Student: Which surface of the target, a CMP/dCMP-type deaminase domain-containing protein from Actinomycetes, does this minibinder cover?

The target is MSDLEHLSLAVELAYRCPPSASAFSVGAVLARPDGPVLARGFSRGEQPQDHAEEVALRHAPGDLDGVTVYSSLEPCGRRASRPRTCAELIVAAGIRRVVYAWEEPSLFVEGRGAEVLRAAGVEVLVVDSLAARARAANAHLLTD

The starting binder is MKKRILRAIKEHPEDVIDNLRDQGYEKLAEEVKAFAEIYQKGKTPSPEYTEEILNKAEGVWPFH

Predicted starting complex, target first:
Amino acid sequence: MSDLEHLSLAVELAYRCPPSASAFSVGAVLARPDGPVLARGFSRGEQPQDHAEEVALRHAPGDLDGVTVYSSLEPCGRRASRPRTCAELIVAAGIRRVVYAWEEPSLFVEGRGAEVLRAAGVEVLVVDSLAARARAANAHLLTD
Amino acid sequence: MKKRILRAIKEHPEDVIDNLRDQGYEKLAEEVKAFAEIYQKGKTPSPEYTEEILNKAEGVWPFH
């Protein structure tokens, strides 16, 4: 499966999230570029405060060499309910590549996930062609 | 946006408060809690207080 196909799957997983009046619905997939889906997750999928990426990592195999994280939204760079943010978990897992459809839209949020990832040497790619579909999963939260 | 935020605070205050705390906005979470409790007591916060809360929330809305 291509990057576009893996990311498309992550974006579709965002539509499976338990609803929230205030939090994004996000989907995530772990896979190698030419490989099958190794793990998946979505917001609030197992626990009320779950983020998609942490759920996917929770179910990931032990060997993550060469794995890419595909997420419908930029992984979080700010969190207090966990010891580490999703960006920090990705770095700690030894993952070196992240692909997402849409950047976090909040203008005043400090500690952007992409900044954390890039500072750790992780390759970050944004695939804009899926952004509209990713935003549509969150239309009830947005003014646009 | 402020209408959506206000409705979320009124109808789902625990969801909003929990998500603010999840992102480390503890002070704003306590302010939103106090604000929401006014509605729960059958009262309406002043327009000035409402605008203050919604301006702060809009800056960090929505949450992960």
């Amino acid at each position: 499966m291509s990057d576009l196909e893996h990311l498309s799957l992550a974006v579709e997983l965002a539509y499976r999230c338990p609803p929230s009046a205030s939090a994004f619905s996000v989907g995530a997939v772990l896979a190698r570029p030419d490989g099958p889906v190794l793990a998946r997750g979505f917001s609030r999928g197992e626990q009320p405060q779950d983020h998609a990426e942490e759920v996917a990592l929770r179910h990931a195999p032990g060997d993550l060499d060469g794995v890419t994280v595909y997420s419908s939204l930029e992984p979080c760079g700010r969190r207090a309910s966990r010891p580490r943010t999703c960006a920090e978990l990705i770095v700690a897992a030894g993952i070196r590549r992240v692909v997402y459809a849409w950047e976090e839209p909040s203008l005043f949020v400090e500690g952007r996930g992409a900044e954390v990832l890039r500072a750790a040497g992780v390759e970050v790619l944004v695939v804009d062609s899926l952004a509209a579909r990713a935003r549509a999963a969150n239309a009830h939260l947005l003014t646009d | 946006m402020k209408k959506r935020i206000l409705r979320a605070i009124k109808e789902h205050p625990e969801d909003v408060i929990d998500n603010l705390r999840d992102q480390g906005y503890e002070k704003l979470a306590e302010e939103v809690k106090a604000f929401a409790e006014i509605y729960q007591k059958g009262k309406t916060p002043s327009p000035e207080y409402t605008e203050e809360i919604l301006n702060k929330a809009e800056g960090v809305w929505p949450f992960h």

Tutor: Mostly loops: the target's Ser20 to Phe24, Arg78 to Ser81, and a site around His51, Cys76 and Glu104, plus its tail from His140 onward. The structures are computed, and every effect on binding comes from a calculation rather than a measurement.

Student: The binder's Arg4 hydrogen-bonds to the backbone of target His140 and Leu142, and its Gln23 backbone to target Arg78. What does R4N+Q23S do?

Tutor: Predicted affinity is higher, making this the running best. Asn4 bonds to the target backbone at His140 and Thr143, and the binder's first residues engage target Asp144. Ser23 keeps the backbone bond, although binder Asp22 loses its salt bridge to target Arg79. A shorter side chain at 4 may let the tail approach, but neither mutation is isolated.

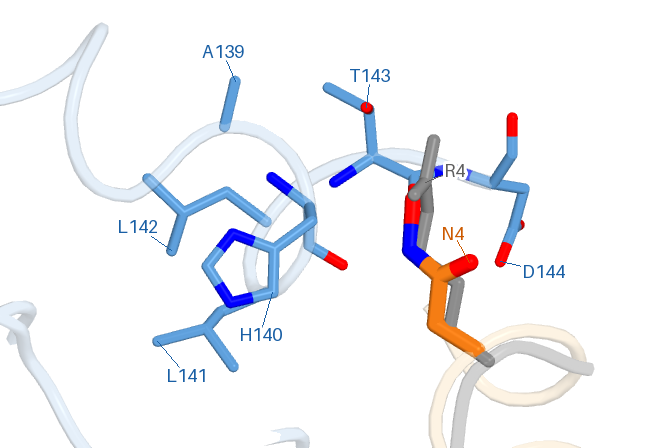
R4N beside target Ala139 to Asp144, with the old side chain gray, the new one orange and target residues blue. Only one of the repeated predictions is pictured each time, with dashes for its possible hydrogen bonds; some don't hold up in repeat predictions, and the text doesn't count them.

Student: And R21Q+E58F? Binder Arg21 grazes target Ala80, while Glu58 has no lasting contact.

Tutor: Predicted affinity is about unchanged, so neither is kept. Phe58 meets target Leu107 without evident benefit, and Gln21 stays peripheral.

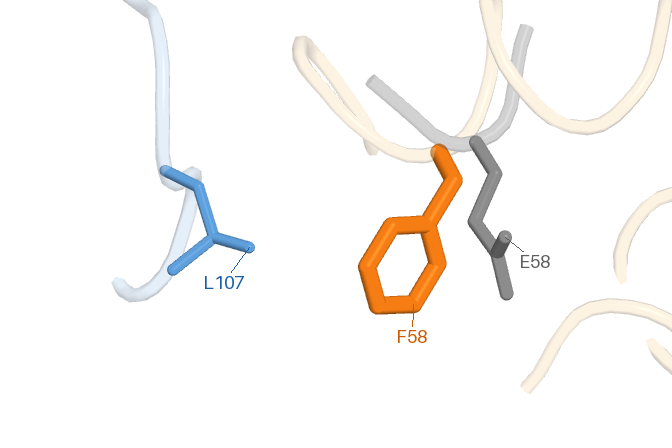
E58F with target Leu107.

Student: Binder Met1 rests against target Leu142, and Asp15 hydrogen-bonds to target Ser20, Ala21 and Ser22. How does M1R+D15N fare?

Tutor: It is strongly disfavored by the calculation and dropped. The complex is too uncertain to read contacts from, though a charge beside the target's leucine could be unwelcome.

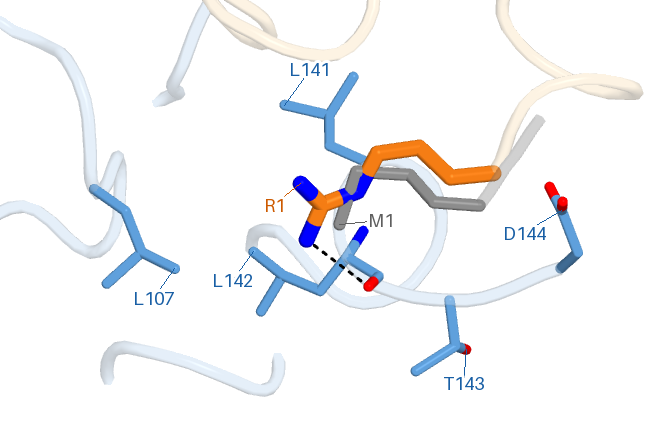
M1R near target Leu107 and Leu141 to Asp144.

Student: M1E+P62D changes that methionine and binder Pro62, which sits against target Phe24, Leu141 and Leu142. What happens?

Tutor: It scores far below the running best, with no reliable placement. Both mutations put carboxylates by hydrophobic groups, which plausibly costs hydration without compensation.

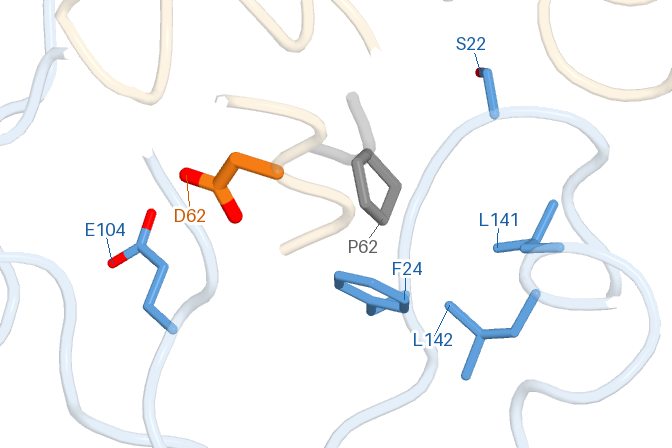
P62D near target Phe24, Leu141 and Leu142.

Student: What about V60P+P62Y, replacing the same proline and binder Val60, which has no persistent target contact?

Tutor: This is predicted to bind much worse, and again no trustworthy arrangement emerges. Tyrosine may be too bulky, or Pro60 may distort the end of the binder's fourth helix.

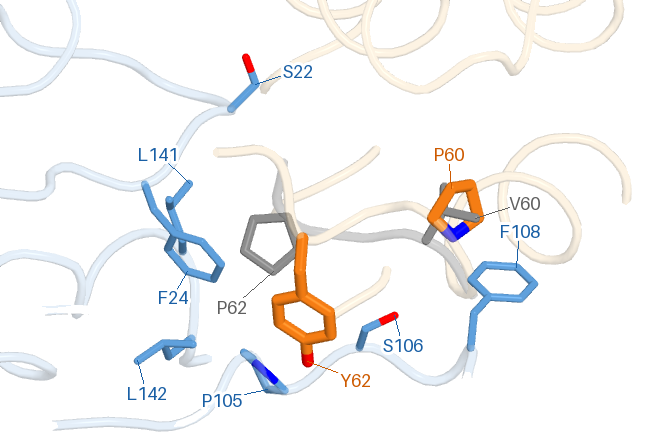
V60P+P62Y near target Phe24, Ser106, Phe108 and Leu141.

Student: Binder Met1 and Asn4 both hold the target's tail. How does M1P+N4K compare?

Tutor: It scores level with the running best, which stays. Pro1 only brushes the tail, while Lys4 lies along it and still bonds to the backbone of target Thr143. Methionine's packing therefore looks dispensable.

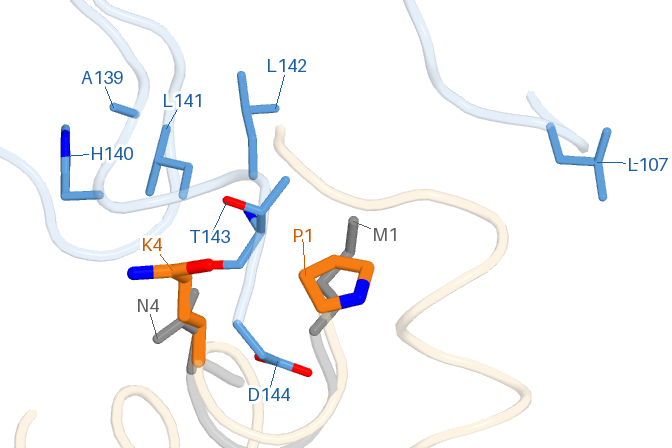
M1P+N4K beside target Ala139 to Asp144.

Student: And M1F+R21E, replacing binder Met1 by target Leu142 and Arg21 at the edge of target Ala80?

Tutor: The pair is expected to reduce affinity and is discarded. Phe1 contacts target Leu141 and Leu142, and Glu21 remains marginal, but binder Pro62 loses Leu142. The ring may compete with that proline, though the charge reversal could also matter.

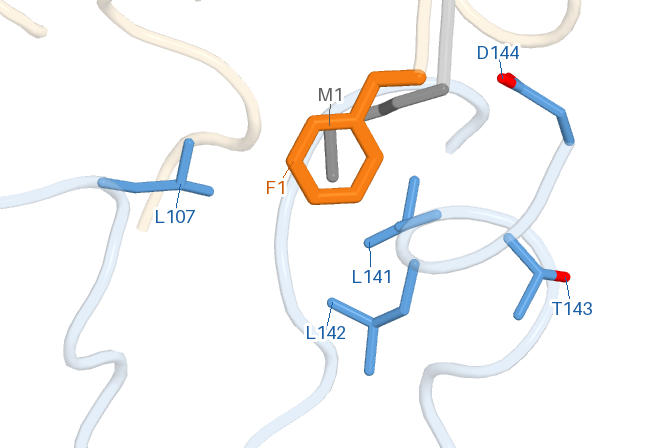
M1F with target Leu107 and Leu141 to Asp144.

Student: Binder Lys3 and Asn4 both touch target Asp144. What comes of K3H+N4H?

Tutor: The calculation has no real preference, so nothing carries forward. His3 still touches Asp144, and His4 hydrogen-bonds to it and to the backbone of target Leu141. The tail seems to accept different hydrogen-bond donors.

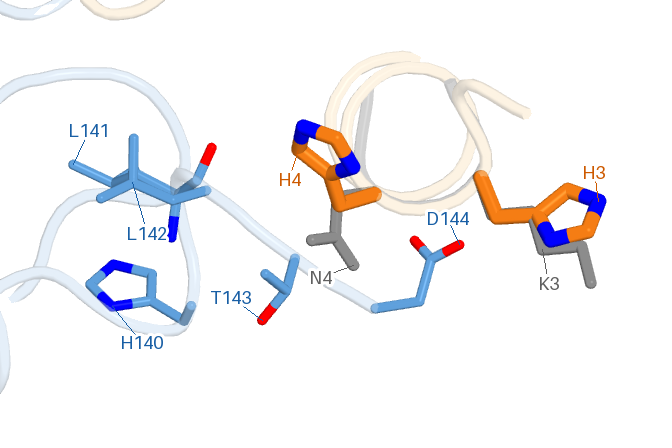
K3H+N4H beside target His140 to Asp144.

Student: N4Y+D15S alters binder Asn4 at the target's tail and Asp15 at its Ser20 to Ser22 loop. What is the result?

Tutor: Predicted affinity is lower, and the running best stands. Tyr4 reaches target Ala21, which binder Ala8 and Trp61 no longer touch, while Ser15 bonds only to target Ser22. Crowding and the thinner hydrogen-bond network are both plausible causes.

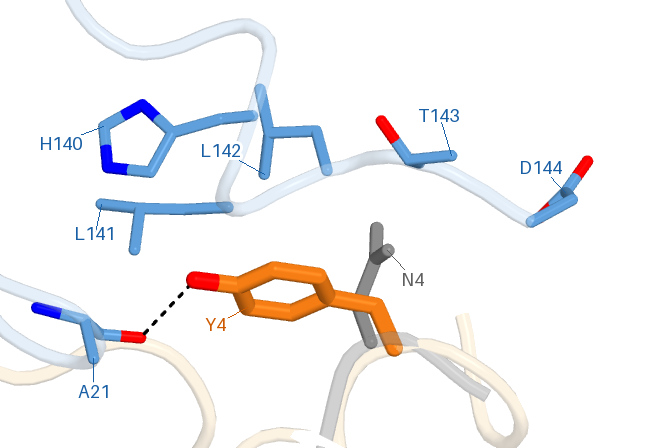
N4Y with target Ala21 and His140 to Asp144.

Student: What about D15N+E58D, changing that loop-binding aspartate and the binder's noncontacting Glu58?

Tutor: It is predicted to bind about as well and is not adopted. Asn15 still bonds to target Ser20 and Ser22, and Asp58 finds no steady partner. Charge at 15 thus seems optional, which points to M1R as the likelier problem in M1R+D15N.

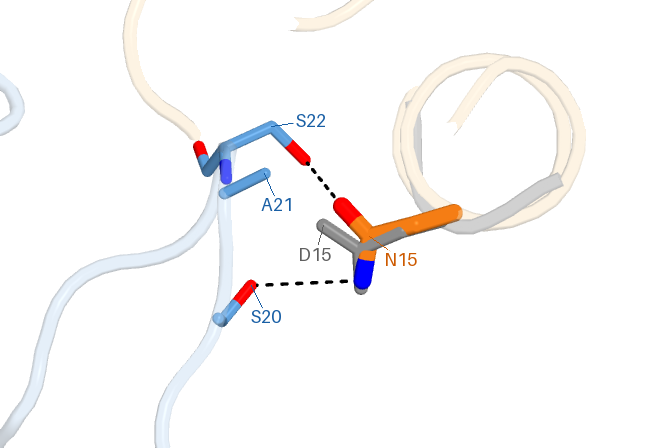
D15N with target Ser20, Ala21 and Ser22.

Student: And K3H+D15I, replacing binder Lys3 on target Asp144 and Asp15 on the serine loop?

Tutor: It scores below the running best, which remains. His3 preserves the Asp144 contacts, but Ile15 merely skims target Ser22, and binder Ala8 and His12 lose target Ala21. Isoleucine's side chain cannot hydrogen-bond, making it the likelier cause.

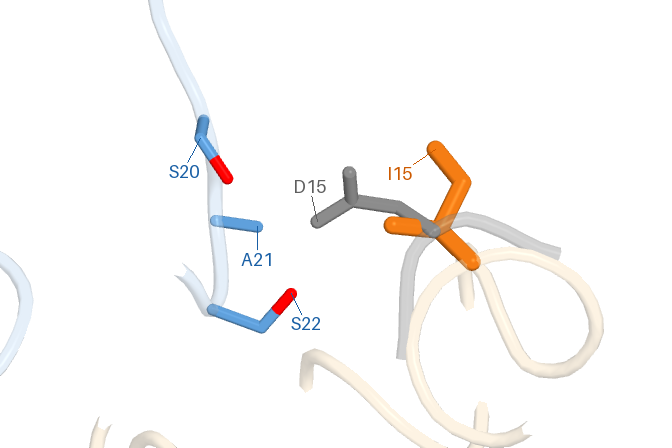
D15I with target Ser20, Ala21 and Ser22.

Student: Binder Ala8 touches target Ala21. Binder His64 nestles among target Phe24, His51, Leu73 and Cys76 and bonds to Glu104. What does A8P+H64R do?

Tutor: It is expected to reduce affinity sharply and is rejected, with no dependable geometry to inspect. Proline could break the binder's first helix, and arginine may overfill the histidine's pocket.

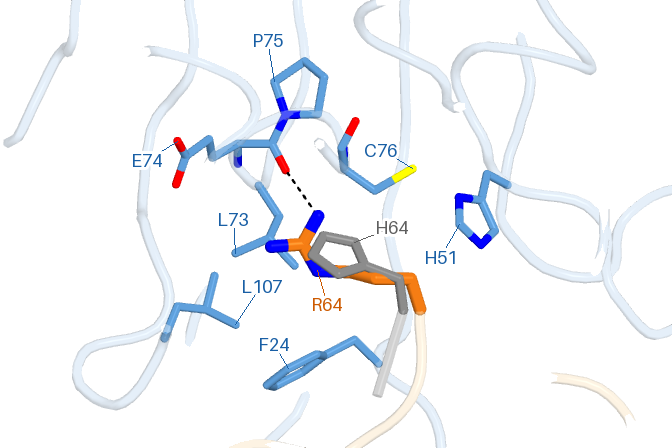
H64R near target Phe24, His51 and Leu73 to Cys76.

Student: How about M1P+D18P? Binder Met1 contacts target Leu142, and Asp18 just reaches target Gln49.

Tutor: This candidate is favored by the calculation and becomes the running best. Both prolines touch the target only lightly, but binder Asp15 now nestles against target Ser20 and Ala21, and Val16 against target Ser22. Since M1P brought no gain alongside N4K, Pro18 may be reseating the second helix, though that remains an inference.

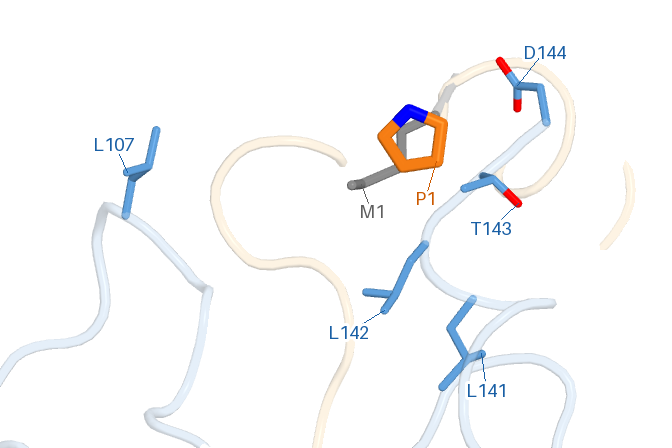
M1P with target Leu107 and Leu141 to Asp144.

Student: N4A+A8R replaces binder Asn4, bonded to the target's tail, and Ala8, against target Ala21. Where does it land?

Tutor: Predicted affinity is lower, so it is set aside. Ala4 retains only its backbone bond to target Asp144. Arg8 bonds to the backbone of target Ala21 and His140, but binder Trp61 loses Ala21. The new bonds apparently cannot repay those losses.

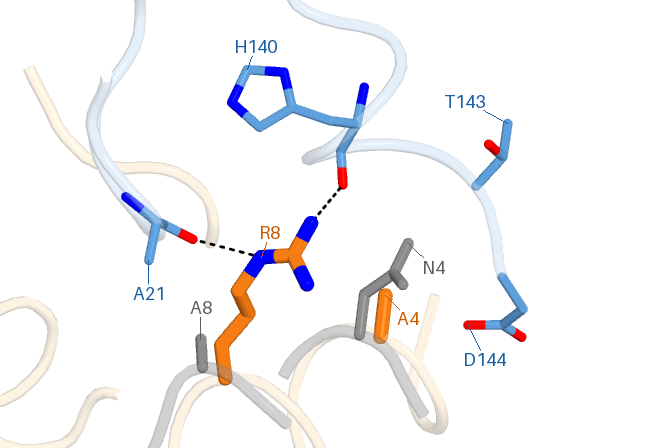
N4A+A8R with target Ala21, His140, Thr143 and Asp144.

Student: And N4D+P18V, changing that asparagine and binder Pro18, at the fringe of target Gln49?

Tutor: It is predicted to bind far worse and is not kept. Asp4 still bonds to the tail, but it and binder Lys3 lose target Asp144, perhaps through charge repulsion. Val18 stays marginal, and binder Asp15 sits less snugly on target Ser20, so removing the proline may contribute.

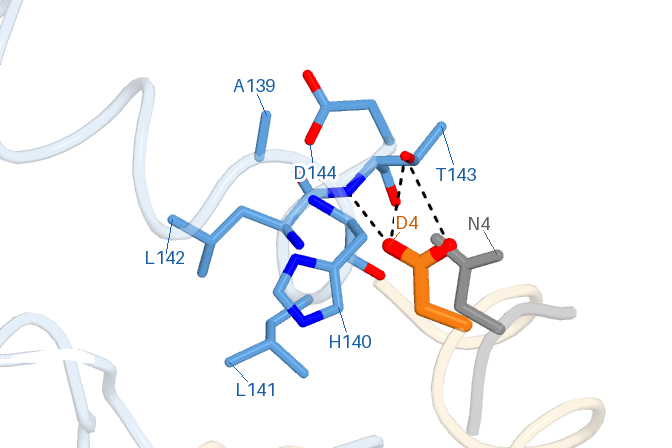
N4D beside target Ala139 to Asp144.

Student: Binder Gly59 lightly contacts target Ser106 and Phe108, and Pro62 fills the patch at target Phe24, Leu141 and Leu142. What does G59Q+P62V give?

Tutor: It scores far below the running best, which holds. Gln59 only brushes target Leu107 and Phe108. Val62 gains target Ala23 but loses Leu142, and binder Trp61 loses target Ala21 and Ser106. Proline's backbone shape may matter beyond its hydrophobicity, although Gln59 could share responsibility.

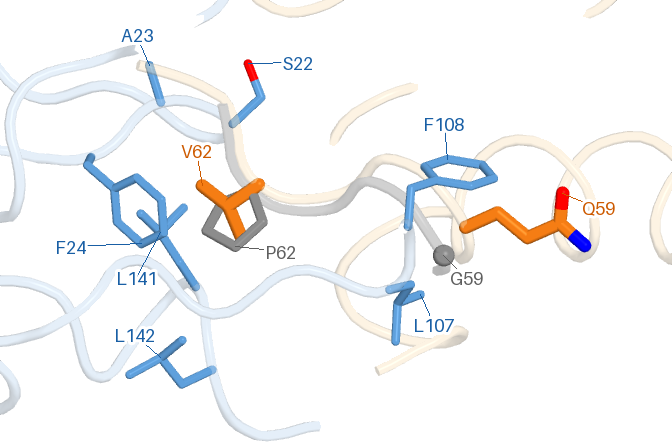
G59Q+P62V with target Phe24, Leu107, Phe108, Leu141 and Leu142.

Student: What about G59N+F63I? Besides that glycine, it changes binder Phe63, which touches target Ser22 and pairs backbones with Ser22 and target Phe24.

Tutor: It is expected to enhance affinity and becomes the running best. Asn59 rests against target Phe108, and its backbone bonds to target Ser106, which binder Trp61 releases. Ile63 keeps the backbone pairing, which may suit a β-branched residue. Either mutation could account for the gain.

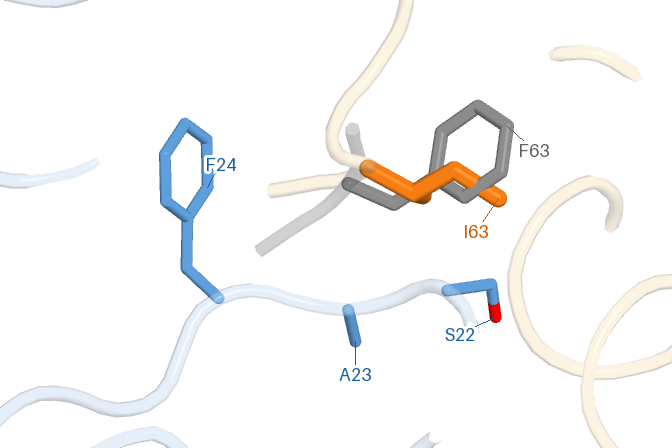
F63I with target Ser22, Ala23 and Phe24.

Student: Which design is best overall?

Tutor: That one, carrying M1P+R4N+D18P+Q23S+G59N+F63I. It is predicted to bind far better than the start, with a confidently modelled interface.

Its sequence is PKKNILRAIKEHPEDVIPNLRDSGYEKLAEEVKAFAEIYQKGKTPSPEYTEEILNKAENVWPIH

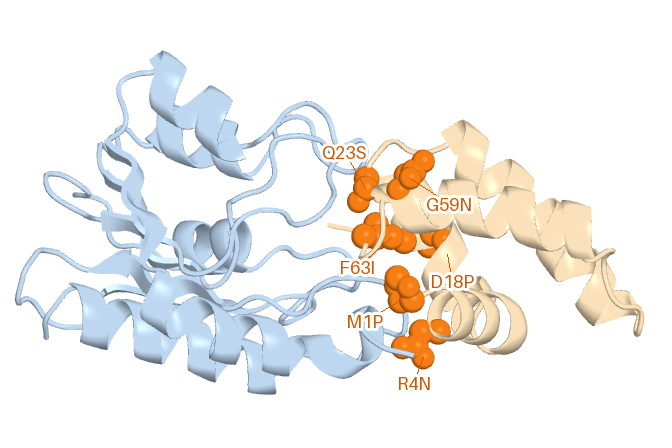
The final complex, with the target pale blue, the binder pale orange and side chains that differ from the start as orange spheres.

Student: What does this target want from a binder?

Tutor: The predictions favor hydrogen bonds to its loops and tail, supported by compact hydrophobic packing. Binder position 15 suits aspartate or asparagine, bonding to target Ser20 and Ser22. Position 4 suits a donor for the tail's backbone: asparagine, with lysine or histidine tolerated. Ala8 fits against target Ala21, while the backbone at binder positions 22 to 24 holds the target's Arg78 loop.

At the binder's C-terminus, they favor Pro62 against target Phe24, Leu141 and Leu142, Ile63 pairing backbones with the serine loop, and His64 bonded to target Glu104. Pro18, Ser23 and Asn59 also belong to favored candidates.

Avoid charged or aromatic residues at binder position 1, an acid at 4, serine or isoleucine at 15, and replacing Ala8, Pro62 or His64. Because all mutations came in pairs, each single-position preference is an inference.